Researcher: The site on this MmcQ/YjbR family DNA-binding protein from Oxalobacteraceae is largely helical, and it sets small alanines among acidic and basic side chains. How does a nanobody cover such a mixed surface without leaving polar groups cut off from both water and partners?

The target sequence is: MDLERAKAVCRGFPGATEDIKWSNVLAFSVGGRLFALCGAEAHSTRGMSFKVDAERFLELTDRPGFRPAPYLARAGWVLVARPDALDDAEMAALLHRSYRLIVARLTKKLQLTLENP

The starting nanobody is: EVQLVESGGGLVQAGGSLRLFCAASGFSVRLYVMAWLRQAPGKRREWVALILYGGTEVYAKSVKDRFTISRDNAKNTVSLQMNSLKPEDTAIYFCAKENDPVEGDSYSWGQGTQVTVSS

The predicted pose of the binder on its target:
Amino acid sequence: MDLERAKAVCRGFPGATEDIKWSNVLAFSVGGRLFALCGAEAHSTRGMSFKVDAERFLELTDRPGFRPAPYLARAGWVLVARPDALDDAEMAALLHRSYRLIVARLTKKLQLTLENP
Amino acid sequence: EVQLVESGGGLVQAGGSLRLFCAASGFSVRLYVMAWLRQAPGKRREWVALILYGGTEVYAKSVKDRFTISRDNAKNTVSLQMNSLKPEDTAIYFCAKENDPVEGDSYSWGQGTQVTVSS
């Protein structure tokens, strides 16, 4: 998935917000919690980091193009160094899964608000 | 109990069309990300199409502009319209539902429906 397309997918999730952190990282959040990170620049080569199911972490980090995310591996985050090497449907599924995992940690009140916008 | 039942597969000539259906029970399709995947003989299962909240659709590059995913919330079904079919589209097609995080697996699948495209 092209990086600009991946950013657009993240922006479309209910209650998603974005902010630039550490000068050059675009951070996507829901309910004040991060669900995806990438380079802030157009055509950035930094890749994309996101949370995965704990049961899938070892499987995914063993795949070519995936590795434990810097500083976030203990939280179950992976880095896809080249998002454009992943098919669009698979990348969208992984991004939405990260969003869903983070939403599940929010208060029930906030979860219901996101389900009934 | 979550159940996904695929139908509409069959044999079709190259250039033809098929429409696949997924009947869902035990949950509402409007509340979940729904997808179609496929598995060709001797290959890994691959993502074909995804439908997100708000109706955003995402397609694999190999099927973009030929396939259309849709959701009918009233009938609790998901469908895949497949046009301009090619021999390389031959596979078992699976309907998938994104699971809640407590369910263990990321997605649940049906038994699949066979699509065979002859030259």
């Amino acid at each position: 998935m092209d990086l600009e397309r991946a950013k657009a997918v993240c922006r479309g999730f209910p209650g998603a917000t974005e902010d630039i952190k550490w000068s050059n990282v675009l951070a996507f959040s829901v309910g004040g919690r991060l669900f995806a990170l990438c380079g802030a620049e157009a055509h950035s080569t930094r890749g994309m980091s996101f949370k995965v199911d704990a049961e899938r972490f070892l499987e995914l980090t063993d795949r070519p193009g995936f590795r434990p995310a810097p500083y976030l591996a203990r939280a179950g985050w992976v880095l896809v160094a080249r998002p454009d090497a992943l098919d669009d449907a698979e990348m969208a599924a992984l991004l939405h899964r990260s969003y869903r995992l983070i939403v599940a940690r929010l208060t029930k009140k906030l979860q219901l608000t996101l389900e009934n916008p | 109990e979550v159940q996904l039942v695929e139908s509409g597969g069959g044999l079709v000539q190259a250039g033809g069309s098929l429409r696949l259906f997924c009947a869902a029970s035990g949950f509402s399709v409007r509340l979940y990300v729904m997808a179609w995947l496929r598995q060709a003989p001797g290959k890994r299962r691959e993502w074909v199409a995804l439908i997100l909240y708000g109706g955003t659709e995402v397609y694999a590059k190999s099927v973009k502009d030929r396939f259309t995913i849709s959701r009918d919330n009233a009938k609790n079904t998901v469908s895949l319209q497949m046009n301009s079919l090619k021999p390389e589209d031959t596979a078992i097609y699976f309907c998938a539902k994104e699971n809640d995080p407590v369910e263990g697996d990321s997605y649940s699948w049906g038994q699949g429906t066979q699509v065979t495209v002859s030259s």

Modeller: We can compare variants with the working design, meaning the best so far. All structures and binding effects here are model predictions, and none is an experimental finding. Numbering runs sequentially along each chain, with no antibody scheme.

Researcher: What does L50Q do in the binder's CDR2?

Modeller: It gives a far poorer predicted binder. Leu50 rests against the target's Ala92 and Ala93, whereas the glutamine variant has no reliable placement. Alanine methyl groups offer an amide no hydrogen bonds, which probably makes it costly to bury.

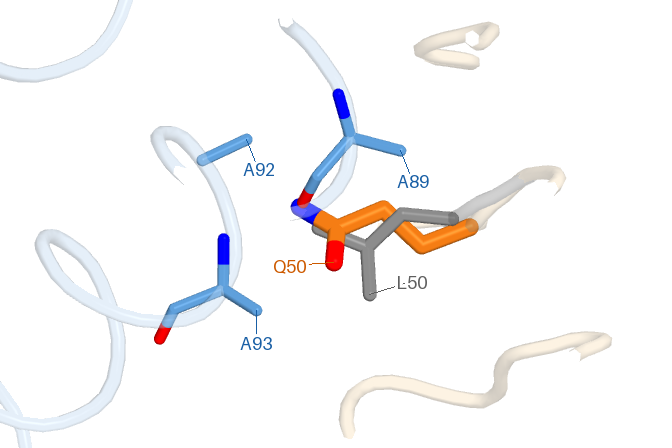
L50Q laid onto the earlier pose, with the old side chain gray, the new one orange, and target Ala89, Ala92 and Ala93 blue. The close-ups each come from a single predicted structure, whose polar contacts are dashed; only those that persist from model to model count as bonds in the text.

Researcher: And E98L, in CDR3?

Modeller: It scores far below the working design. Glu98 hydrogen-bonds to target His96 and lies against Arg97, forming a salt bridge. Leucine can make neither polar interaction, which may be why no convincing complex emerges.

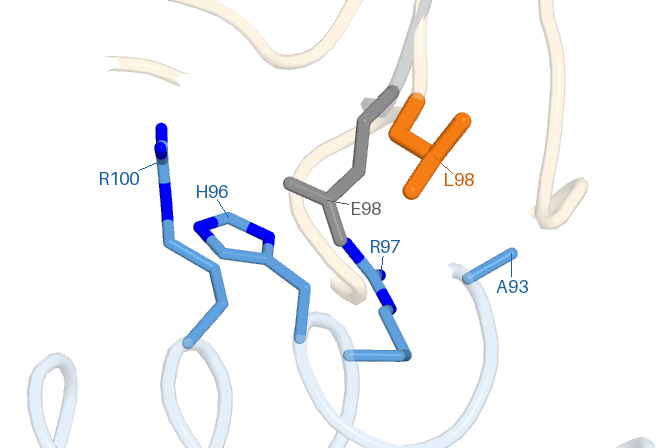
E98L laid onto the earlier pose, near target His96 and Arg97.

Researcher: How does Y59N fare in CDR2?

Modeller: About the same, so Tyr59 stays. Both residues only graze target Asp87, Asp88 and Ala89, leaving little to gain or lose.

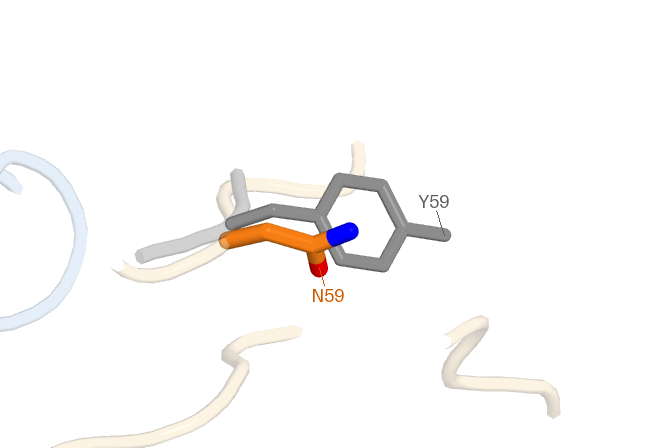
Y59N, with no target residue close enough to draw.

Researcher: What about S106I, in CDR3?

Modeller: This is a far better predicted binder and becomes the working design. Ser106 hydrogen-bonds to target Asp53 and touches Arg97. Isoleucine gives up that bond but fits against Asp53, Arg56 and Arg97. Charged side chains have hydrocarbon stems, and covering them plausibly outweighs the lost bond. Binder Leu50 also shifts its contact from target Ala92 to Ala89.

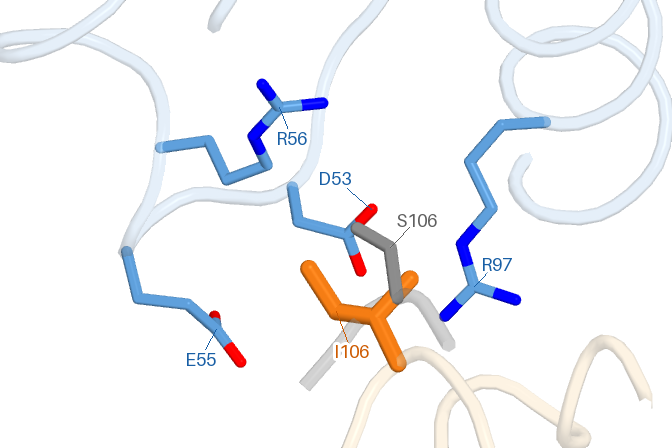
S106I beside target Asp53, Arg56 and Arg97.

Researcher: What happens with P101I in the same loop?

Modeller: It falls far below the working design. Pro101 meets target Arg100, Leu101 and Ala104; isoleucine loses Leu101, although binder Glu98 gains a salt bridge to Arg100. Proline restricts the backbone, so it may also hold the loop in a shape that suits this helix.

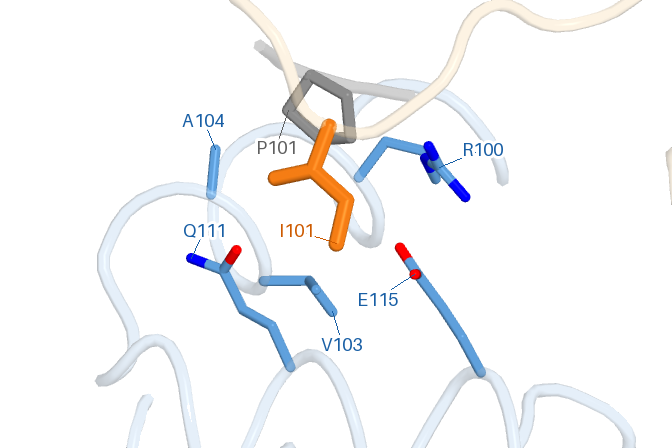
P101I, with the old binder laid onto the new pose, near target Arg100 and Ala104.

Researcher: And Y53L, in CDR2?

Modeller: It scores above the working design and is carried forward. Tyr53 at this stage touches target Pro14, His96 and Tyr99, while leucine keeps only Pro14. The contacts do not explain the gain.

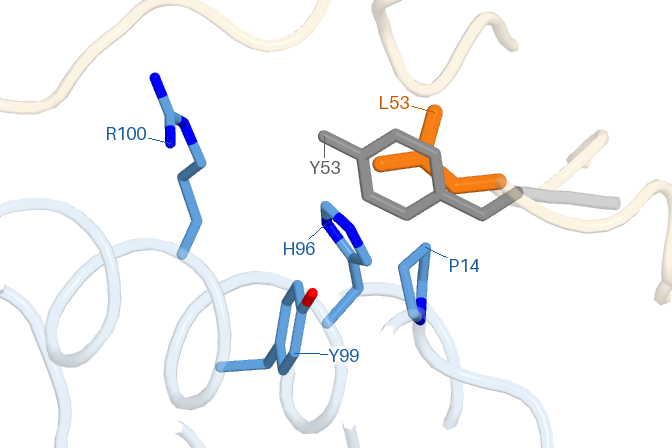
Y53L beside target Pro14, His96 and Tyr99.

Researcher: What does G104N do in CDR3?

Modeller: The prediction is essentially unchanged, and glycine stays. Either residue merely brushes target Glu55, so the added amide seems to find no useful partner.

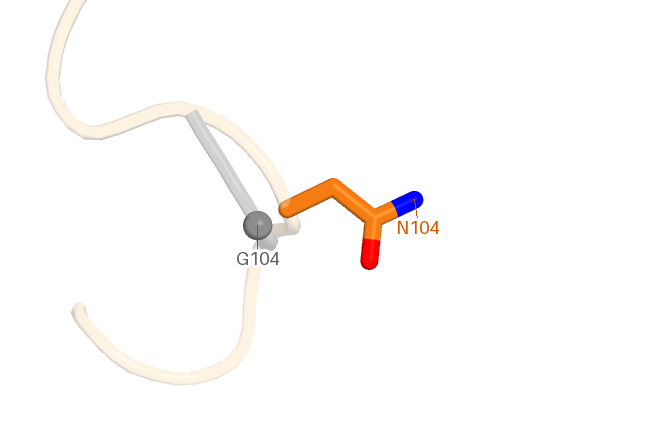
G104N, with no target residue near enough to show.

Researcher: How does E98W compare?

Modeller: It is a far poorer predicted binder, with no dependable pose. Glu98 here bonds to target His96, pairs with Arg97 and touches Arg100. A bulky indole presumably cannot stand in for a carboxylate among these polar and basic neighbours.

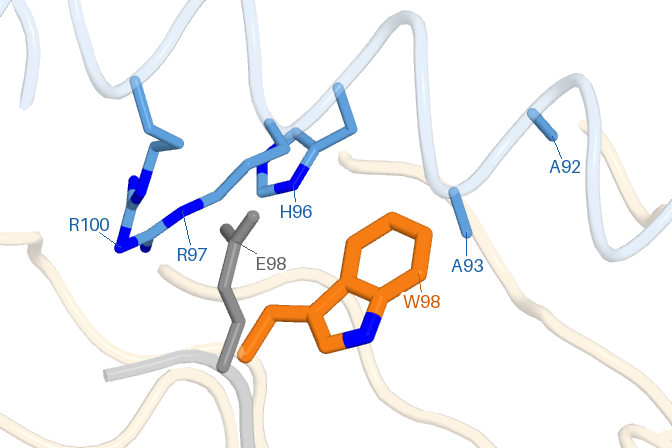
E98W near target His96, Arg97 and Arg100.

Researcher: What about L52R, in CDR2?

Modeller: That trial scores far below the working design. Leu52 only skims target Val9, Phe13 and His96, yet the arginine variant cannot be placed with confidence. Those light contacts explain little, though a long, charged side chain may be hard to accommodate in such nonpolar surroundings.

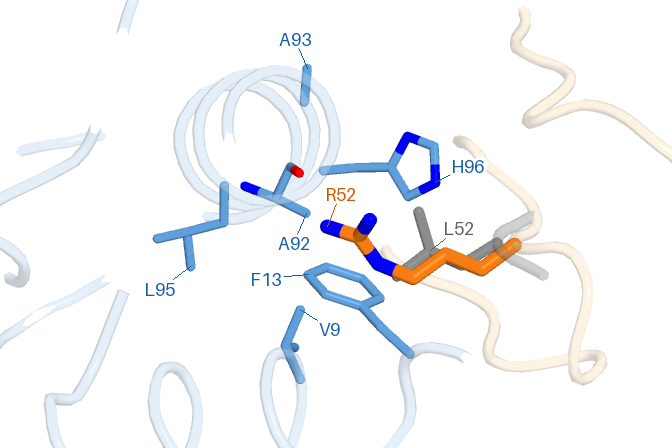
L52R laid onto the earlier pose, near target Val9, Phe13 and His96.

Researcher: And V58D, further along CDR2?

Modeller: Predicted binding is far poorer. Val58 sits against target Asp88 and Ala92, and with aspartate the binding arrangement becomes uncertain. A carboxylate there would probably repel Asp88 and gain nothing from the alanine.

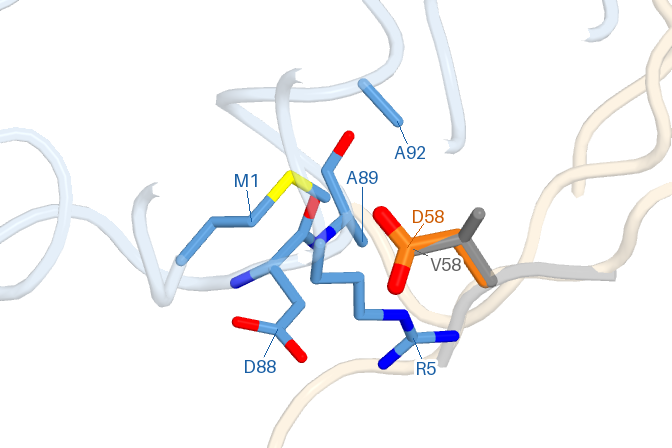
V58D laid onto the earlier pose, near target Asp88 and Ala92.

Researcher: What comes of G104K?

Modeller: It scores about level and is not kept. Lysine could in principle pair with target Glu55, but like glycine it makes only marginal contact.

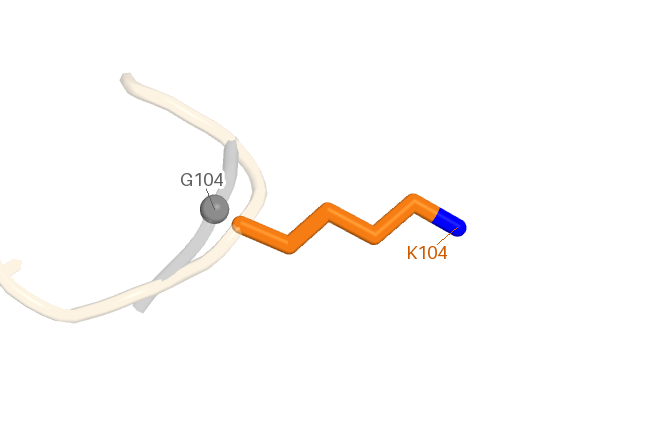
G104K, with no target residue within drawing range.

Researcher: How does V33L fare in CDR1?

Modeller: It is a better predicted binder and joins the working design. Both valine and leucine lie against target His96, and the contact changes occur elsewhere. Binder Arg30 gains a hydrogen bond to the backbone of target Glu115, binder Leu31 meets that same residue, and binder Leu52 settles against target Phe13. Meanwhile, binder Glu98 loses its salt bridge to Arg97, and both it and Pro101 lose contact with target Arg100. The longer side chain may seat the loops a little differently, to their net benefit.

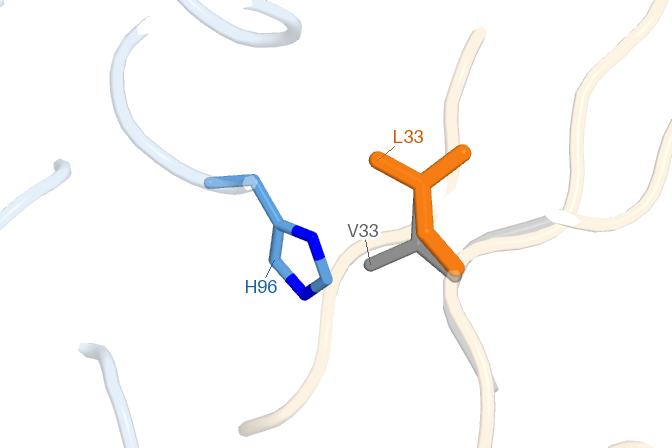
V33L beside target His96.

Researcher: What does E98I do?

Modeller: It scores far below the working design and yields no trustworthy pose. Glu98 still touches target Arg97 and hydrogen-bonds to His96. With the salt bridge already absent, losing that hydrogen bond is a likely cause.

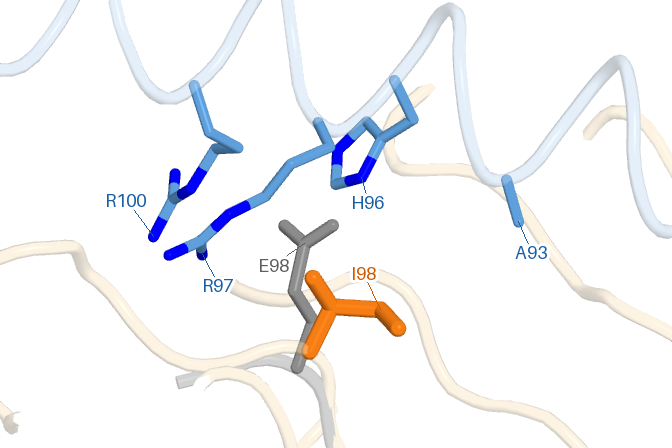
E98I near target His96 and Arg97.

Researcher: And E98Y?

Modeller: This too is a far poorer predicted binder. Tyrosine touches target Ala93 in place of His96 and Arg97. Binder Leu52 gains target Val9 and Ala92, but binder Trp47 loses Glu90 and Ala93, and binder Leu50 also loses Ala93. The ring appears to disturb its neighbours as well as forfeiting the hydrogen bond.

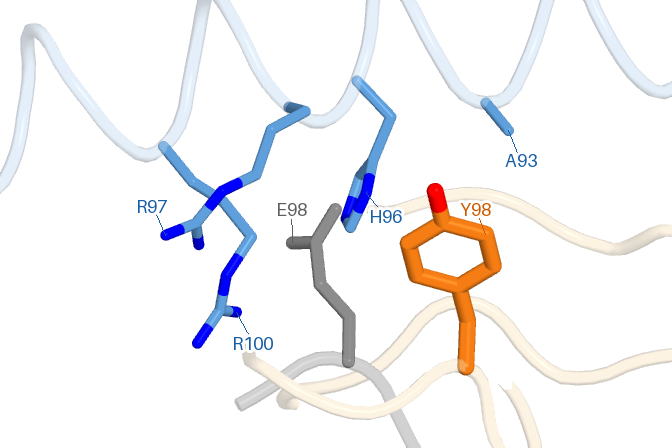
E98Y beside target Ala93, His96 and Arg97.

Researcher: How does I106D compare?

Modeller: It scores below the working design. Ile106 lies against target Asp53, Arg56 and Arg97. Aspartate forms a salt bridge with Arg97, and binder Glu98 trades its packing against that arginine for another. However, the new charge sits close to Asp53, and repulsion plus lost packing probably outweighs the pairing.

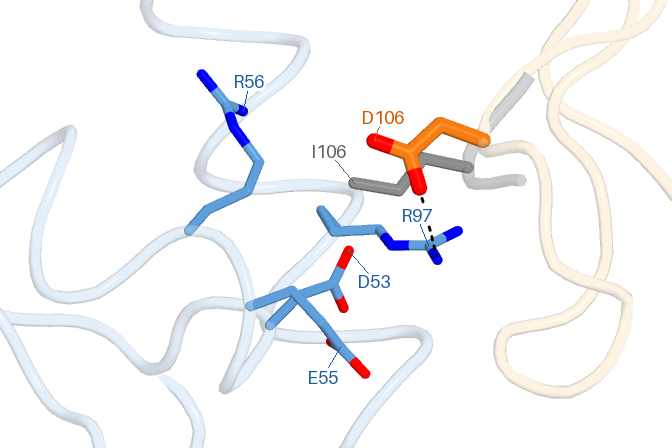
I106D beside target Asp53, Arg56 and Arg97.

Researcher: What about I106Y?

Modeller: It comes out about even, so isoleucine stays. Tyrosine keeps target Asp53 and Arg56 but not Arg97. Binder Glu98 also stops packing against Arg97, while binder Pro101 regains target Arg100. The ring seems to offer a comparable packing surface.

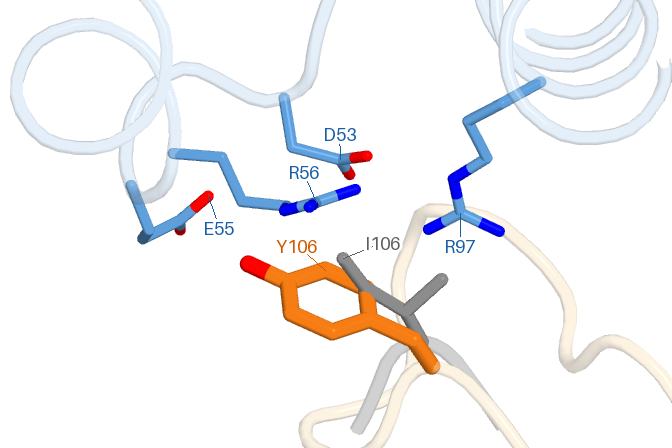
I106Y near target Asp53, Arg56 and Arg97.

Researcher: And I106L?

Modeller: There is no appreciable change, and the edit is not adopted. Leucine retains target Arg56 and Arg97 without Asp53, and binder Glu98 again loses its packing against Arg97. Nonpolar bulk apparently matters more here than exact shape.

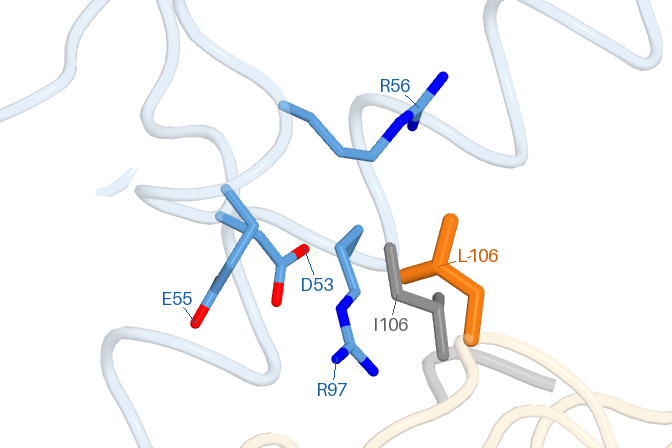
I106L near target Asp53, Arg56 and Arg97.

Researcher: What does L53D do in CDR2?

Modeller: It makes a poorer predicted binder. Leu53 now rests against target Pro14, His96 and Arg100, with a backbone hydrogen bond to His96. Aspartate has only a hydrogen bond to His96, though binder Leu50 picks up target Ala92. The lost packing is the probable cost.

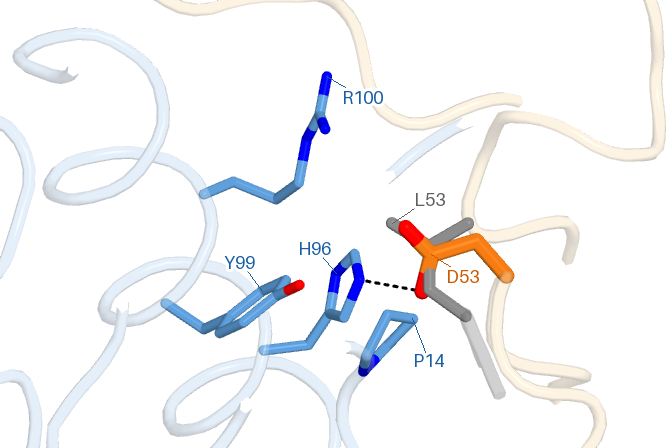
L53D near target Pro14, His96 and Arg100.

Researcher: Which design ranks highest overall?

Modeller: The V33L/Y53L/S106I variant, a far better predicted binder than the start, with a confidently modelled interface.

Its sequence is: EVQLVESGGGLVQAGGSLRLFCAASGFSVRLYLMAWLRQAPGKRREWVALILLGGTEVYAKSVKDRFTISRDNAKNTVSLQMNSLKPEDTAIYFCAKENDPVEGDIYSWGQGTQVTVSS

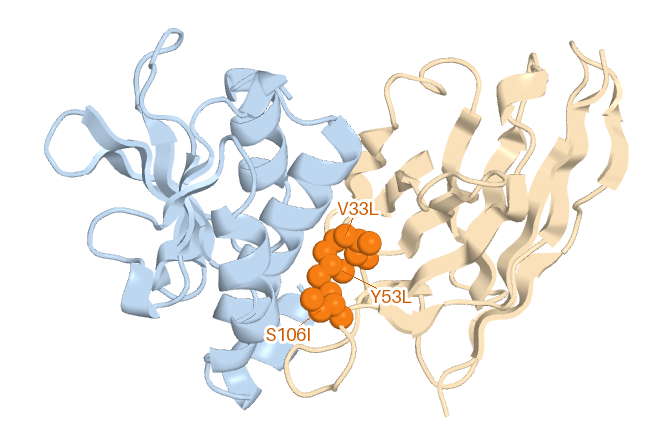
The whole final complex, with the target pale blue, the binder pale orange and the V33L/Y53L/S106I side chains as orange spheres.

Researcher: So what does this target want from a binder?

Modeller: The predictions favor nonpolar packing around a specific polar contact. On the binder, Trp47, Leu50 and Val58 cover the target's Ala89, Ala92 and Ala93, while Leu33, Leu52 and Leu53 gather around target His96. Binder Glu98 hydrogen-bonds to that histidine, and every aliphatic or aromatic replacement tried scores far lower.

Elsewhere in CDR3, they favor proline at 101, against target Leu101 and Ala104, and a sizeable uncharged side chain at 106, where isoleucine, leucine and tyrosine fare similarly. Binder Asp100 pairs with target Arg100, although neither it nor Trp47 is tested by an edit. Positions 59 and 104 tolerate the changes tried.

The predictions argue against glutamine at 50, arginine at 52 and aspartate at 53, 58 or 106. Even on this charge-rich surface, they prefer keeping nonpolar packing to exchanging it for a new charge.